# Fitting a helical minibinder to an EF-Tu-like domain

How does a binder cover a nonpolar patch when charged side chains and exposed backbone lie right beside it? Greasy surface gains from being shielded from water, while a buried polar group needs a partner to replace the water it loses. That is the problem posed by the strands and loops of this site on our target, a translation elongation factor EFTu-like domain-containing protein.

Here is the target sequence: MEVEVGVVEHYFGKIQVAAIRILNGTLKVGEKIRIKGATTDFTQGITSMQIEHNSVEEAKEGDVIGVKVIDRVREGDRVYKVIEE

And here is the starting minibinder, 88 residues long: MSLEEAVRKFRELVDNLDESTSKEDIIRNADLYLTRIREELKNPFLSIAHAYFEGAAHRISNKQRKEQLKDILEYAEEKAEEKKEAEQ

The predicted pose of the binder on its target:
């Protein structure tokens, strides 16, 4: 099951970091996300998150987080939390 | 140092960066300019990018440092120009 939690707002391709705005719910280190858009569709775990200059373990609605990503993403790609049931 | 000066110095650092450039000089000067730019722009994406560069900076090559800093610089230049236009 997947729940939409955010959107990619920027991608630093040489650093391989996506800036993601959390629009709904929460996201924690150790959870899985699926990033999906017109040219993007992959799933990965979250090993770390940054809010500004700080490593955090959890992000919530309104936060902008940095996540190292395994593949290219584009601005506007949607981010889903993968929930195992 | 003004936003325009910090961006200009950051551009100079990136443009002049080559395999002979001191790793310590690169890291120190990038931190100086990016910290000043972030104070003016208050952009969370720049703060995120700065943190990730710092975390990798000692483990990568000068070629990678240049590429990553150029990525950040181009974003910073775009946002600095937007701020300048908004103030006019």

Nothing here is measured in an experiment: all structures and binding effects are computational predictions. Each variant is made from the best design so far, the parent, and is compared with it. Only a variant that improves on the parent passes its mutations on.

## Two helices against strands and loops

Are S47N and D71H, taken together, bad news for binding? Yes, predicted binding suffers badly. In binder helix 3, Asn47 keeps serine's contact with target Glu52 and adds a hydrogen bond. In helix 4, Asp71 hydrogen-bonds to the target's backbone at Gly13 and Lys14, but histidine keeps only the Gly13 bond, and neighboring contacts with that loop disappear. A looser hold on the loop may be responsible, although neither mutation is tested alone.

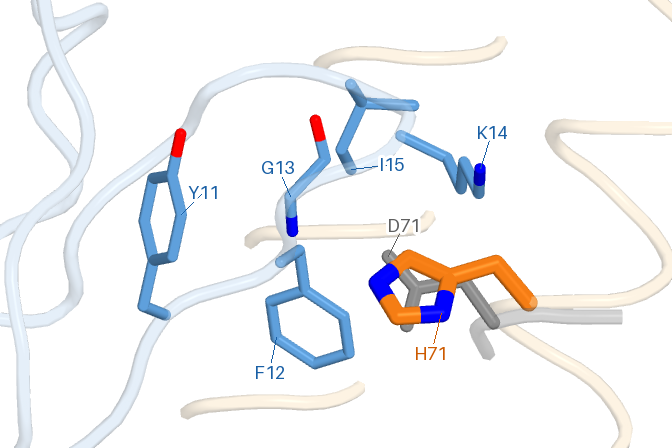
D71H beside target Phe12, Gly13 and Lys14, with the old side chain in gray, the new one in orange and target residues in blue. Only one of the repeated predictions is pictured each time, with dashes for its possible hydrogen bonds; the text goes by what most predictions agree on, which may be fewer bonds.

Can a variant with F45Y and I48F, both in helix 3, out-bind the parent? Yes, it is predicted to, and it becomes the new parent. Binder Tyr45 lies where phenylalanine did, against target Glu9, His10, Phe12, Ala19 and Val64, and adds a hydrogen bond to Glu9. Binder Phe48 retains isoleucine's contacts with target Ile65 and Gly66, reaches Val17, Ala19 and Gln50, and makes a backbone-to-backbone hydrogen bond with Glu52. Either mutation could supply the gain.

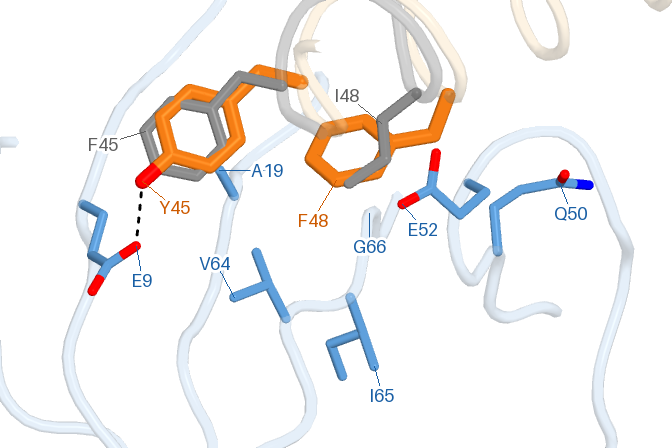
F45Y and I48F among target Glu9, Ala19, Gln50, Glu52 and Ile65.

Does A51M affect how the binder holds the target? It seems to: modelled binding weakens. Ala51, on binder helix 3, rests against target His53, and methionine extends to Gln50 as well. Nearby contacts shift, however: binder Phe48 loses target Val17 and its backbone bond to Glu52, while picking up Ile51. The longer side chain may be nudging the helix out of its seat.

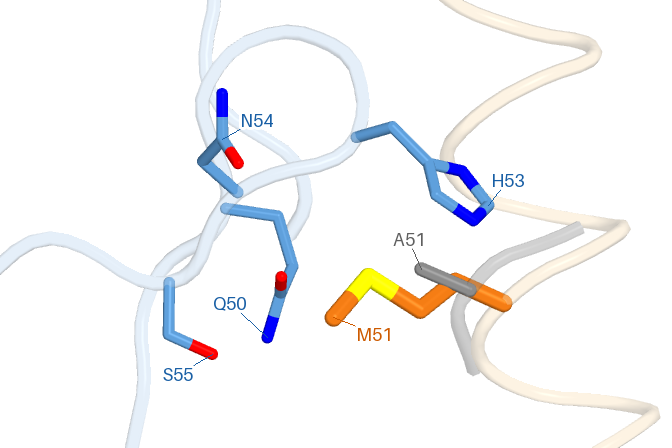
A51M next to target Gln50 and His53.

Is F48Y, a single added hydroxyl, bad news? Yes, computed binding falls sharply. Compared with phenylalanine, binder Tyr48 gives up target Val17 and the backbone bond to Glu52, but reaches Ile51 and Val64 and hydrogen-bonds to the Val64 backbone. The contacts alone do not explain so large a loss. Perhaps burying the hydroxyl costs more than its new bond repays.

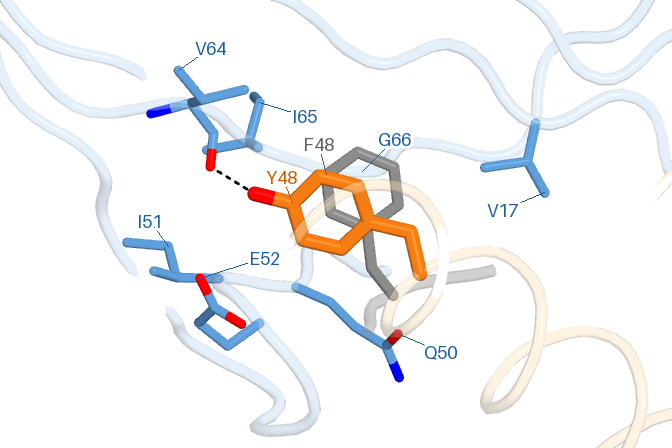
F48Y among target Val17, Ile51, Glu52, Val64 and Gly66.

Can the variant carrying S47K and Q68I beat the parent? No, the prediction puts it far short. In the parent, binder Ser47 touches target Glu52, and Gln68 of helix 4 leans on target Lys14 and Ile15. A lysine near a glutamate sounds attractive, but this variant cannot be placed reliably on the target, so we have no new contacts to interpret and cannot divide the blame.

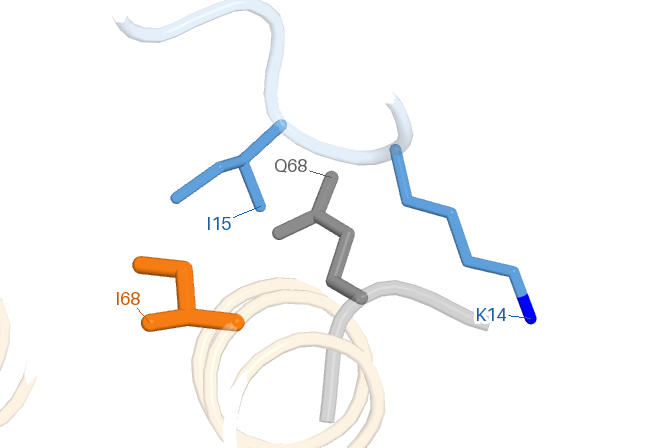
Q68I near target Lys14 and Ile15.

## Helix 3 over the target's strands

Does Y45Q make a difference to binding? It seems to: predicted binding drops. Glutamine at binder position 45 still hydrogen-bonds to target Glu9 and touches Phe12 and Ala19, but it loses tyrosine's contacts with His10 and Val64. This suggests that the hydrogen bond is not enough, and that nonpolar coverage of the strands matters.

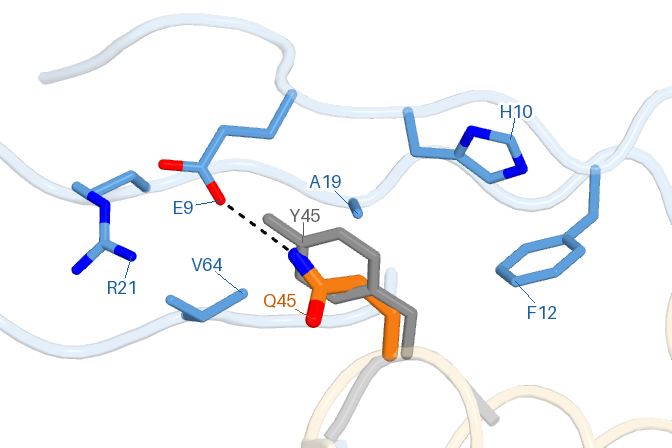
Y45Q facing target Glu9, His10, Phe12, Ala19 and Val64.

Does pairing Y45E with D71N spell trouble? Yes, modelled binding suffers greatly. Neither new binder residue keeps a stable contact, so tyrosine's coverage of the strands and aspartate's bonds to the loop both vanish. Glutamate may be repelled by target Glu9, and asparagine lacks the charge that could suit the loop's backbone. The two effects cannot be separated here.

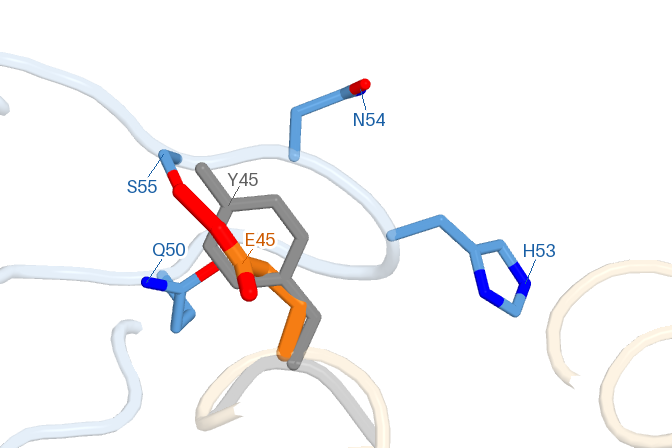
Y45E, with the old binder laid onto the new pose, alongside target Gln50, His53, Asn54 and Ser55.

Can a variant with F48N and Y52V out-bind the parent? No, it is predicted to fall short. Binder Asn48 hydrogen-bonds to the backbone of target Ile65 and touches Gly66, leaving most of phenylalanine's footprint. Binder Val52 meets target Ile15 and Val17, but cannot make tyrosine's hydrogen bonds to Ser48 and the Gly66 backbone. One position loses nonpolar surface and the other loses polar partners, and either could hurt.

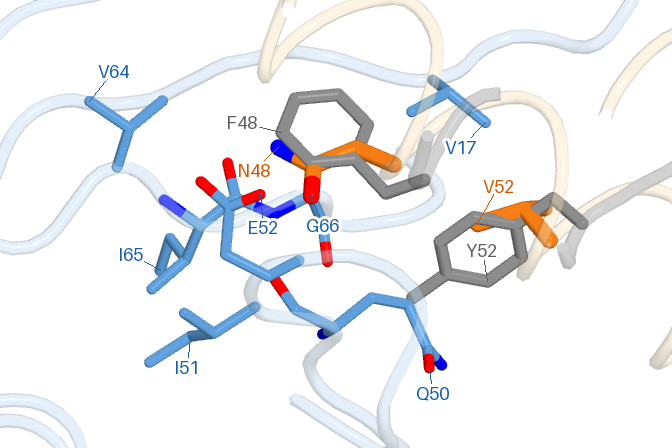
F48N and Y52V against target Val17, Gln50, Ile65 and Gly66.

Do Y45M and Y75L together affect binding? They seem to: computed binding weakens severely. In the parent, Tyr45 of helix 3 and Tyr75 of helix 4 both lie against target His10 and Phe12. The variant has no trustworthy bound arrangement, so we can only speculate that removing both rings leaves those target residues poorly covered.

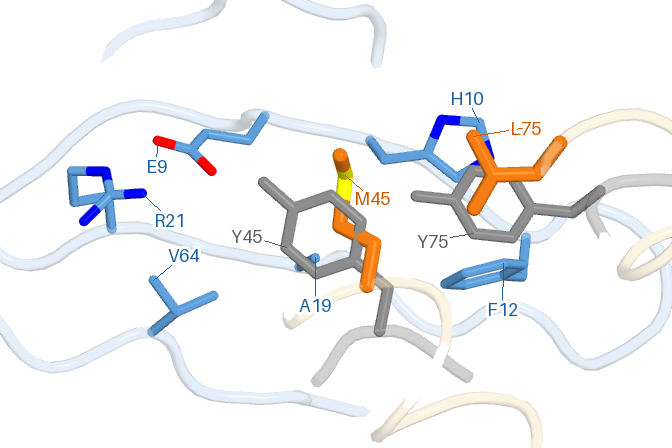
Y45M and Y75L near target Glu9, His10, Phe12 and Val64.

## The target's His53 and the periphery

Is E54Q bad news for binding? No, the predicted news is neutral, and the parent stays. Glu54 on binder helix 3 hydrogen-bonds to target His53, whereas glutamine finds no lasting partner. Meanwhile, binder Ser47 gains a backbone hydrogen bond to that histidine, which may compensate.

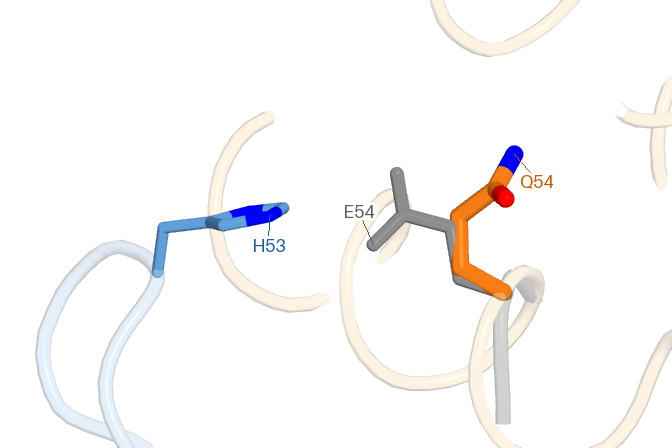
E54Q beside target His53.

Can the A49G and A51T variant do better than the parent? No, its modelled binding is weaker. Binder Ala49 sits against target Phe12, while glycine only grazes Phe12 and Ile15. Binder Thr51 replaces alanine's contact with target His53 with a hydrogen bond, but binder Phe48 loses target Val17 and its Glu52 backbone bond, just as with A51M. Crowding at position 51 is one possible cause, and glycine's tendency to destabilize helices is another.

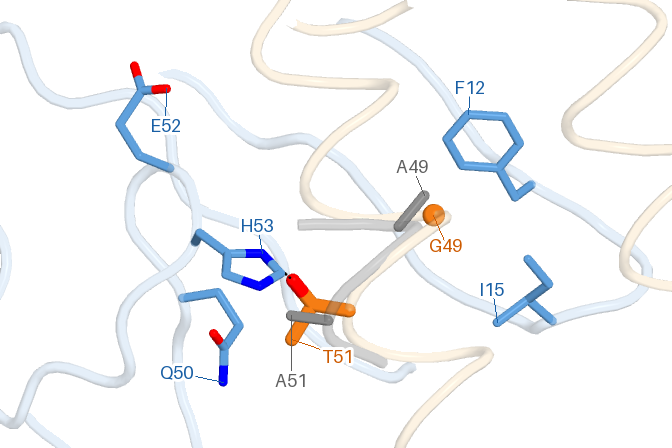
A49G and A51T with target Phe12, Ile15, Glu52 and His53.

Does T21S change how the binder binds? It doesn't appear to: the prediction is about level, and the mutation is not kept. Position 21 lies in a binder loop, and neither threonine nor serine makes persistent contact with the target, so the missing methyl group presumably matters little.

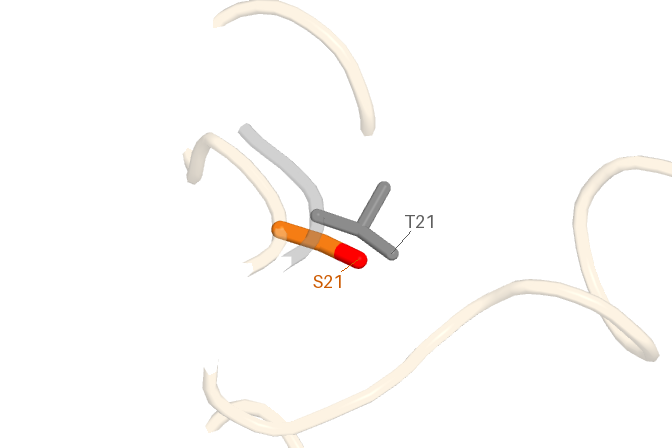
T21S, with no target residue close enough to be drawn.

## Helix 4 beside the target's Phe12

Does Y75F harm binding? No, it is computed to be neutral, so tyrosine stays. Either ring at binder position 75 rests on target His10 and Phe12. The ring, then, probably does the work, with little help from the hydroxyl.

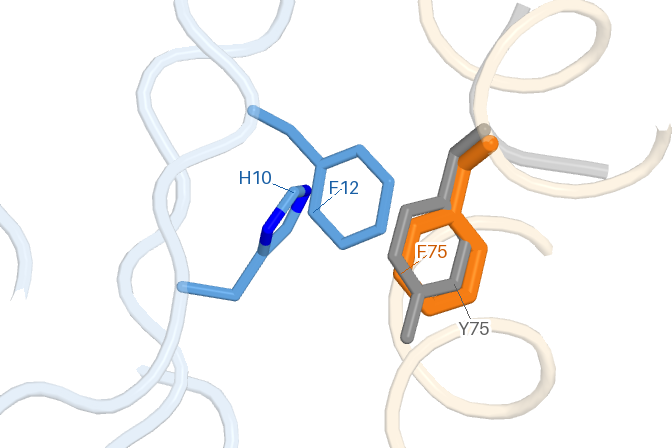
Y75F against target His10 and Phe12.

Can the D71E variant out-bind the parent? Yes, in the prediction it can, and it takes over as parent. Binder Asp71 hydrogen-bonds to the target's backbone at Gly13 and Lys14; glutamate keeps those bonds and adds the backbone of Ile15. Elsewhere, binder Ala51 gains target Gln50, and binder Tyr52 gains target Lys68. Since the charge is unchanged, the likely benefit is reach: an extra methylene may set the carboxylate better among the loop's backbone NH groups.

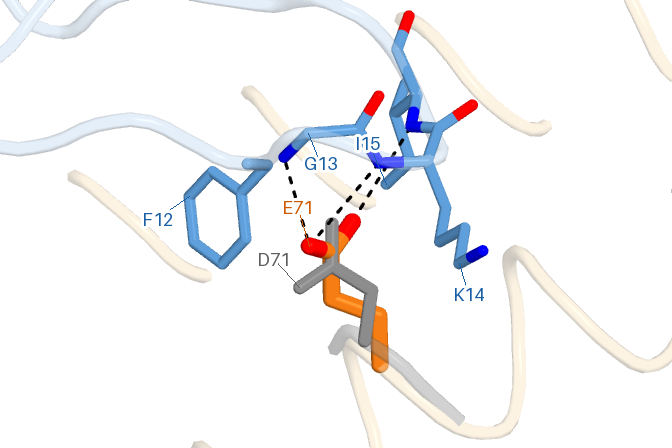
D71E at target Phe12, Gly13, Lys14 and Ile15.

## The center and rim of the site

Do L17I and F48I together affect binding? They seem to: predicted binding improves, and both pass into the new parent. Binder position 17 is in a loop, with no stable target contact before or after. Binder Ile48 touches target Glu52, Ile65 and Gly66, giving up phenylalanine's backbone bond and its reach to Val17, Ala19 and Gln50. That smaller footprint does not explain the gain. Isoleucine might fit more comfortably at 48, or L17I might help the binder's own fold.

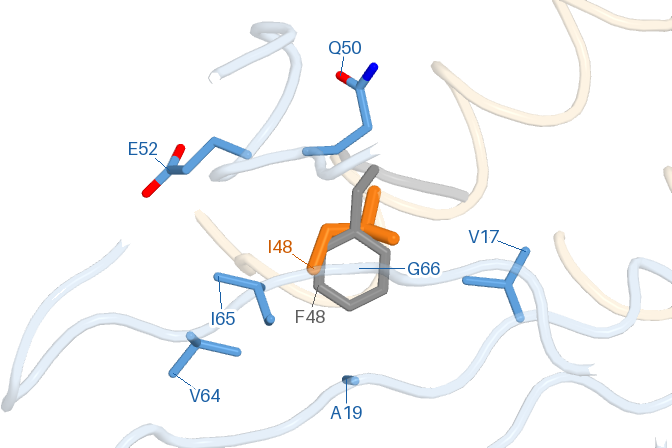
F48I among target Val17, Ala19, Glu52, Ile65 and Gly66.

Is H50N with Y75W bad news? Yes, modelled binding suffers. Binder Asn50 in helix 3 still touches target His53, Trp75 in helix 4 still covers target His10 and Phe12, and binder Glu67 even gains contact with target Lys14. These contacts offer no clear explanation, and either mutation could be at fault.

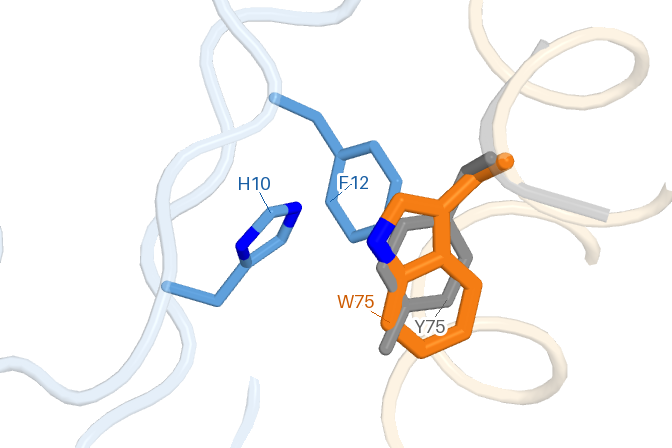
Y75W beside target His10 and Phe12.

Can a variant with Y45P and E54M overtake the parent? No, it is predicted to tie, and the parent stands. Binder Pro45 loses tyrosine's hydrogen bond but still covers target Glu9, His10, Phe12 and Ala19, while binder Pro44 and Ile48 take over target Val64. Binder Met54 drops glutamate's bond to target His53. Proline is often tolerated near the start of a helix, and here it may preserve enough nonpolar coverage without an aromatic ring.

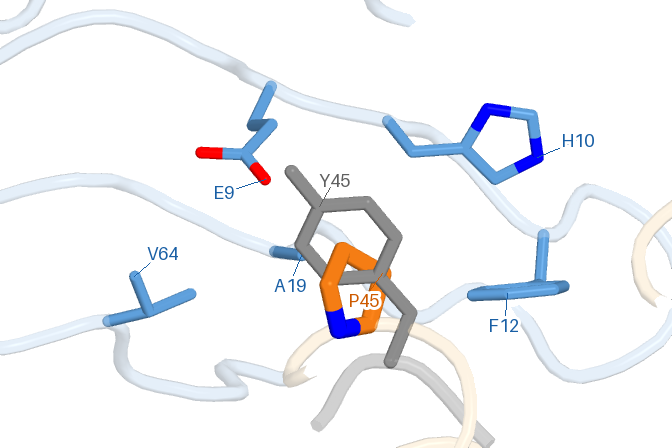
Y45P facing target Glu9, His10, Phe12, Ala19 and Val64.

Does E67M affect the hold on the target? It doesn't appear to: computed binding is about the same, and glutamate stays. Glu67 on binder helix 4 only brushes target Lys14. Methionine makes fuller contact, but binder Gln68 loses its own contact with that lysine, so the changes may cancel.

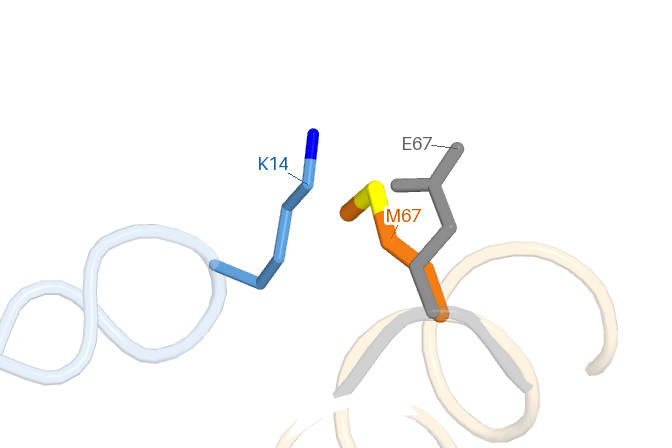
E67M next to target Lys14.

## The whole interface

The best design carries L17I, F45Y and D71E, with position 48 back at its original isoleucine. It is predicted to bind far better than the starting design, and its interface is modelled with confidence.

Its sequence is: MSLEEAVRKFRELVDNIDESTSKEDIIRNADLYLTRIREELKNPYLSIAHAYFEGAAHRISNKQRKEQLKEILEYAEEKAEEKKEAEQ

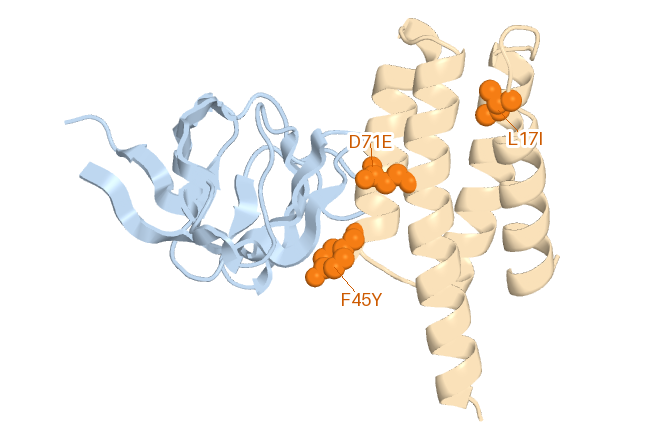
The final complex, with the target in pale blue, the binder in pale orange and the side chains that differ from the start as orange spheres.

So what does this target want? On binder helix 3, the predictions favor nonpolar coverage of the strands from positions 45 and 48. Tyrosine serves at 45, and proline ties in one paired variant. Position 48 appears to suit isoleucine or phenylalanine. Small alanines are favored at 49 and 51, and Tyr52 supplies hydrogen bonds to target Ser48 and the Gly66 backbone, although neither 49 nor 52 is tested alone.

On helix 4, the predictions favor glutamate at 71, reaching the target's backbone from Gly13 to Ile15, and tyrosine or phenylalanine at 75, against target His10 and Phe12.

They argue against glutamine at binder position 45, tyrosine at 48 and methionine at 51. Paired mutations also cast doubt on a negative charge at 45 and on losing the carboxylate at 71. Above all, an added hydrogen bond or a larger footprint does not by itself bring better predicted binding: the side chain's size and polarity must suit the patch of target it meets.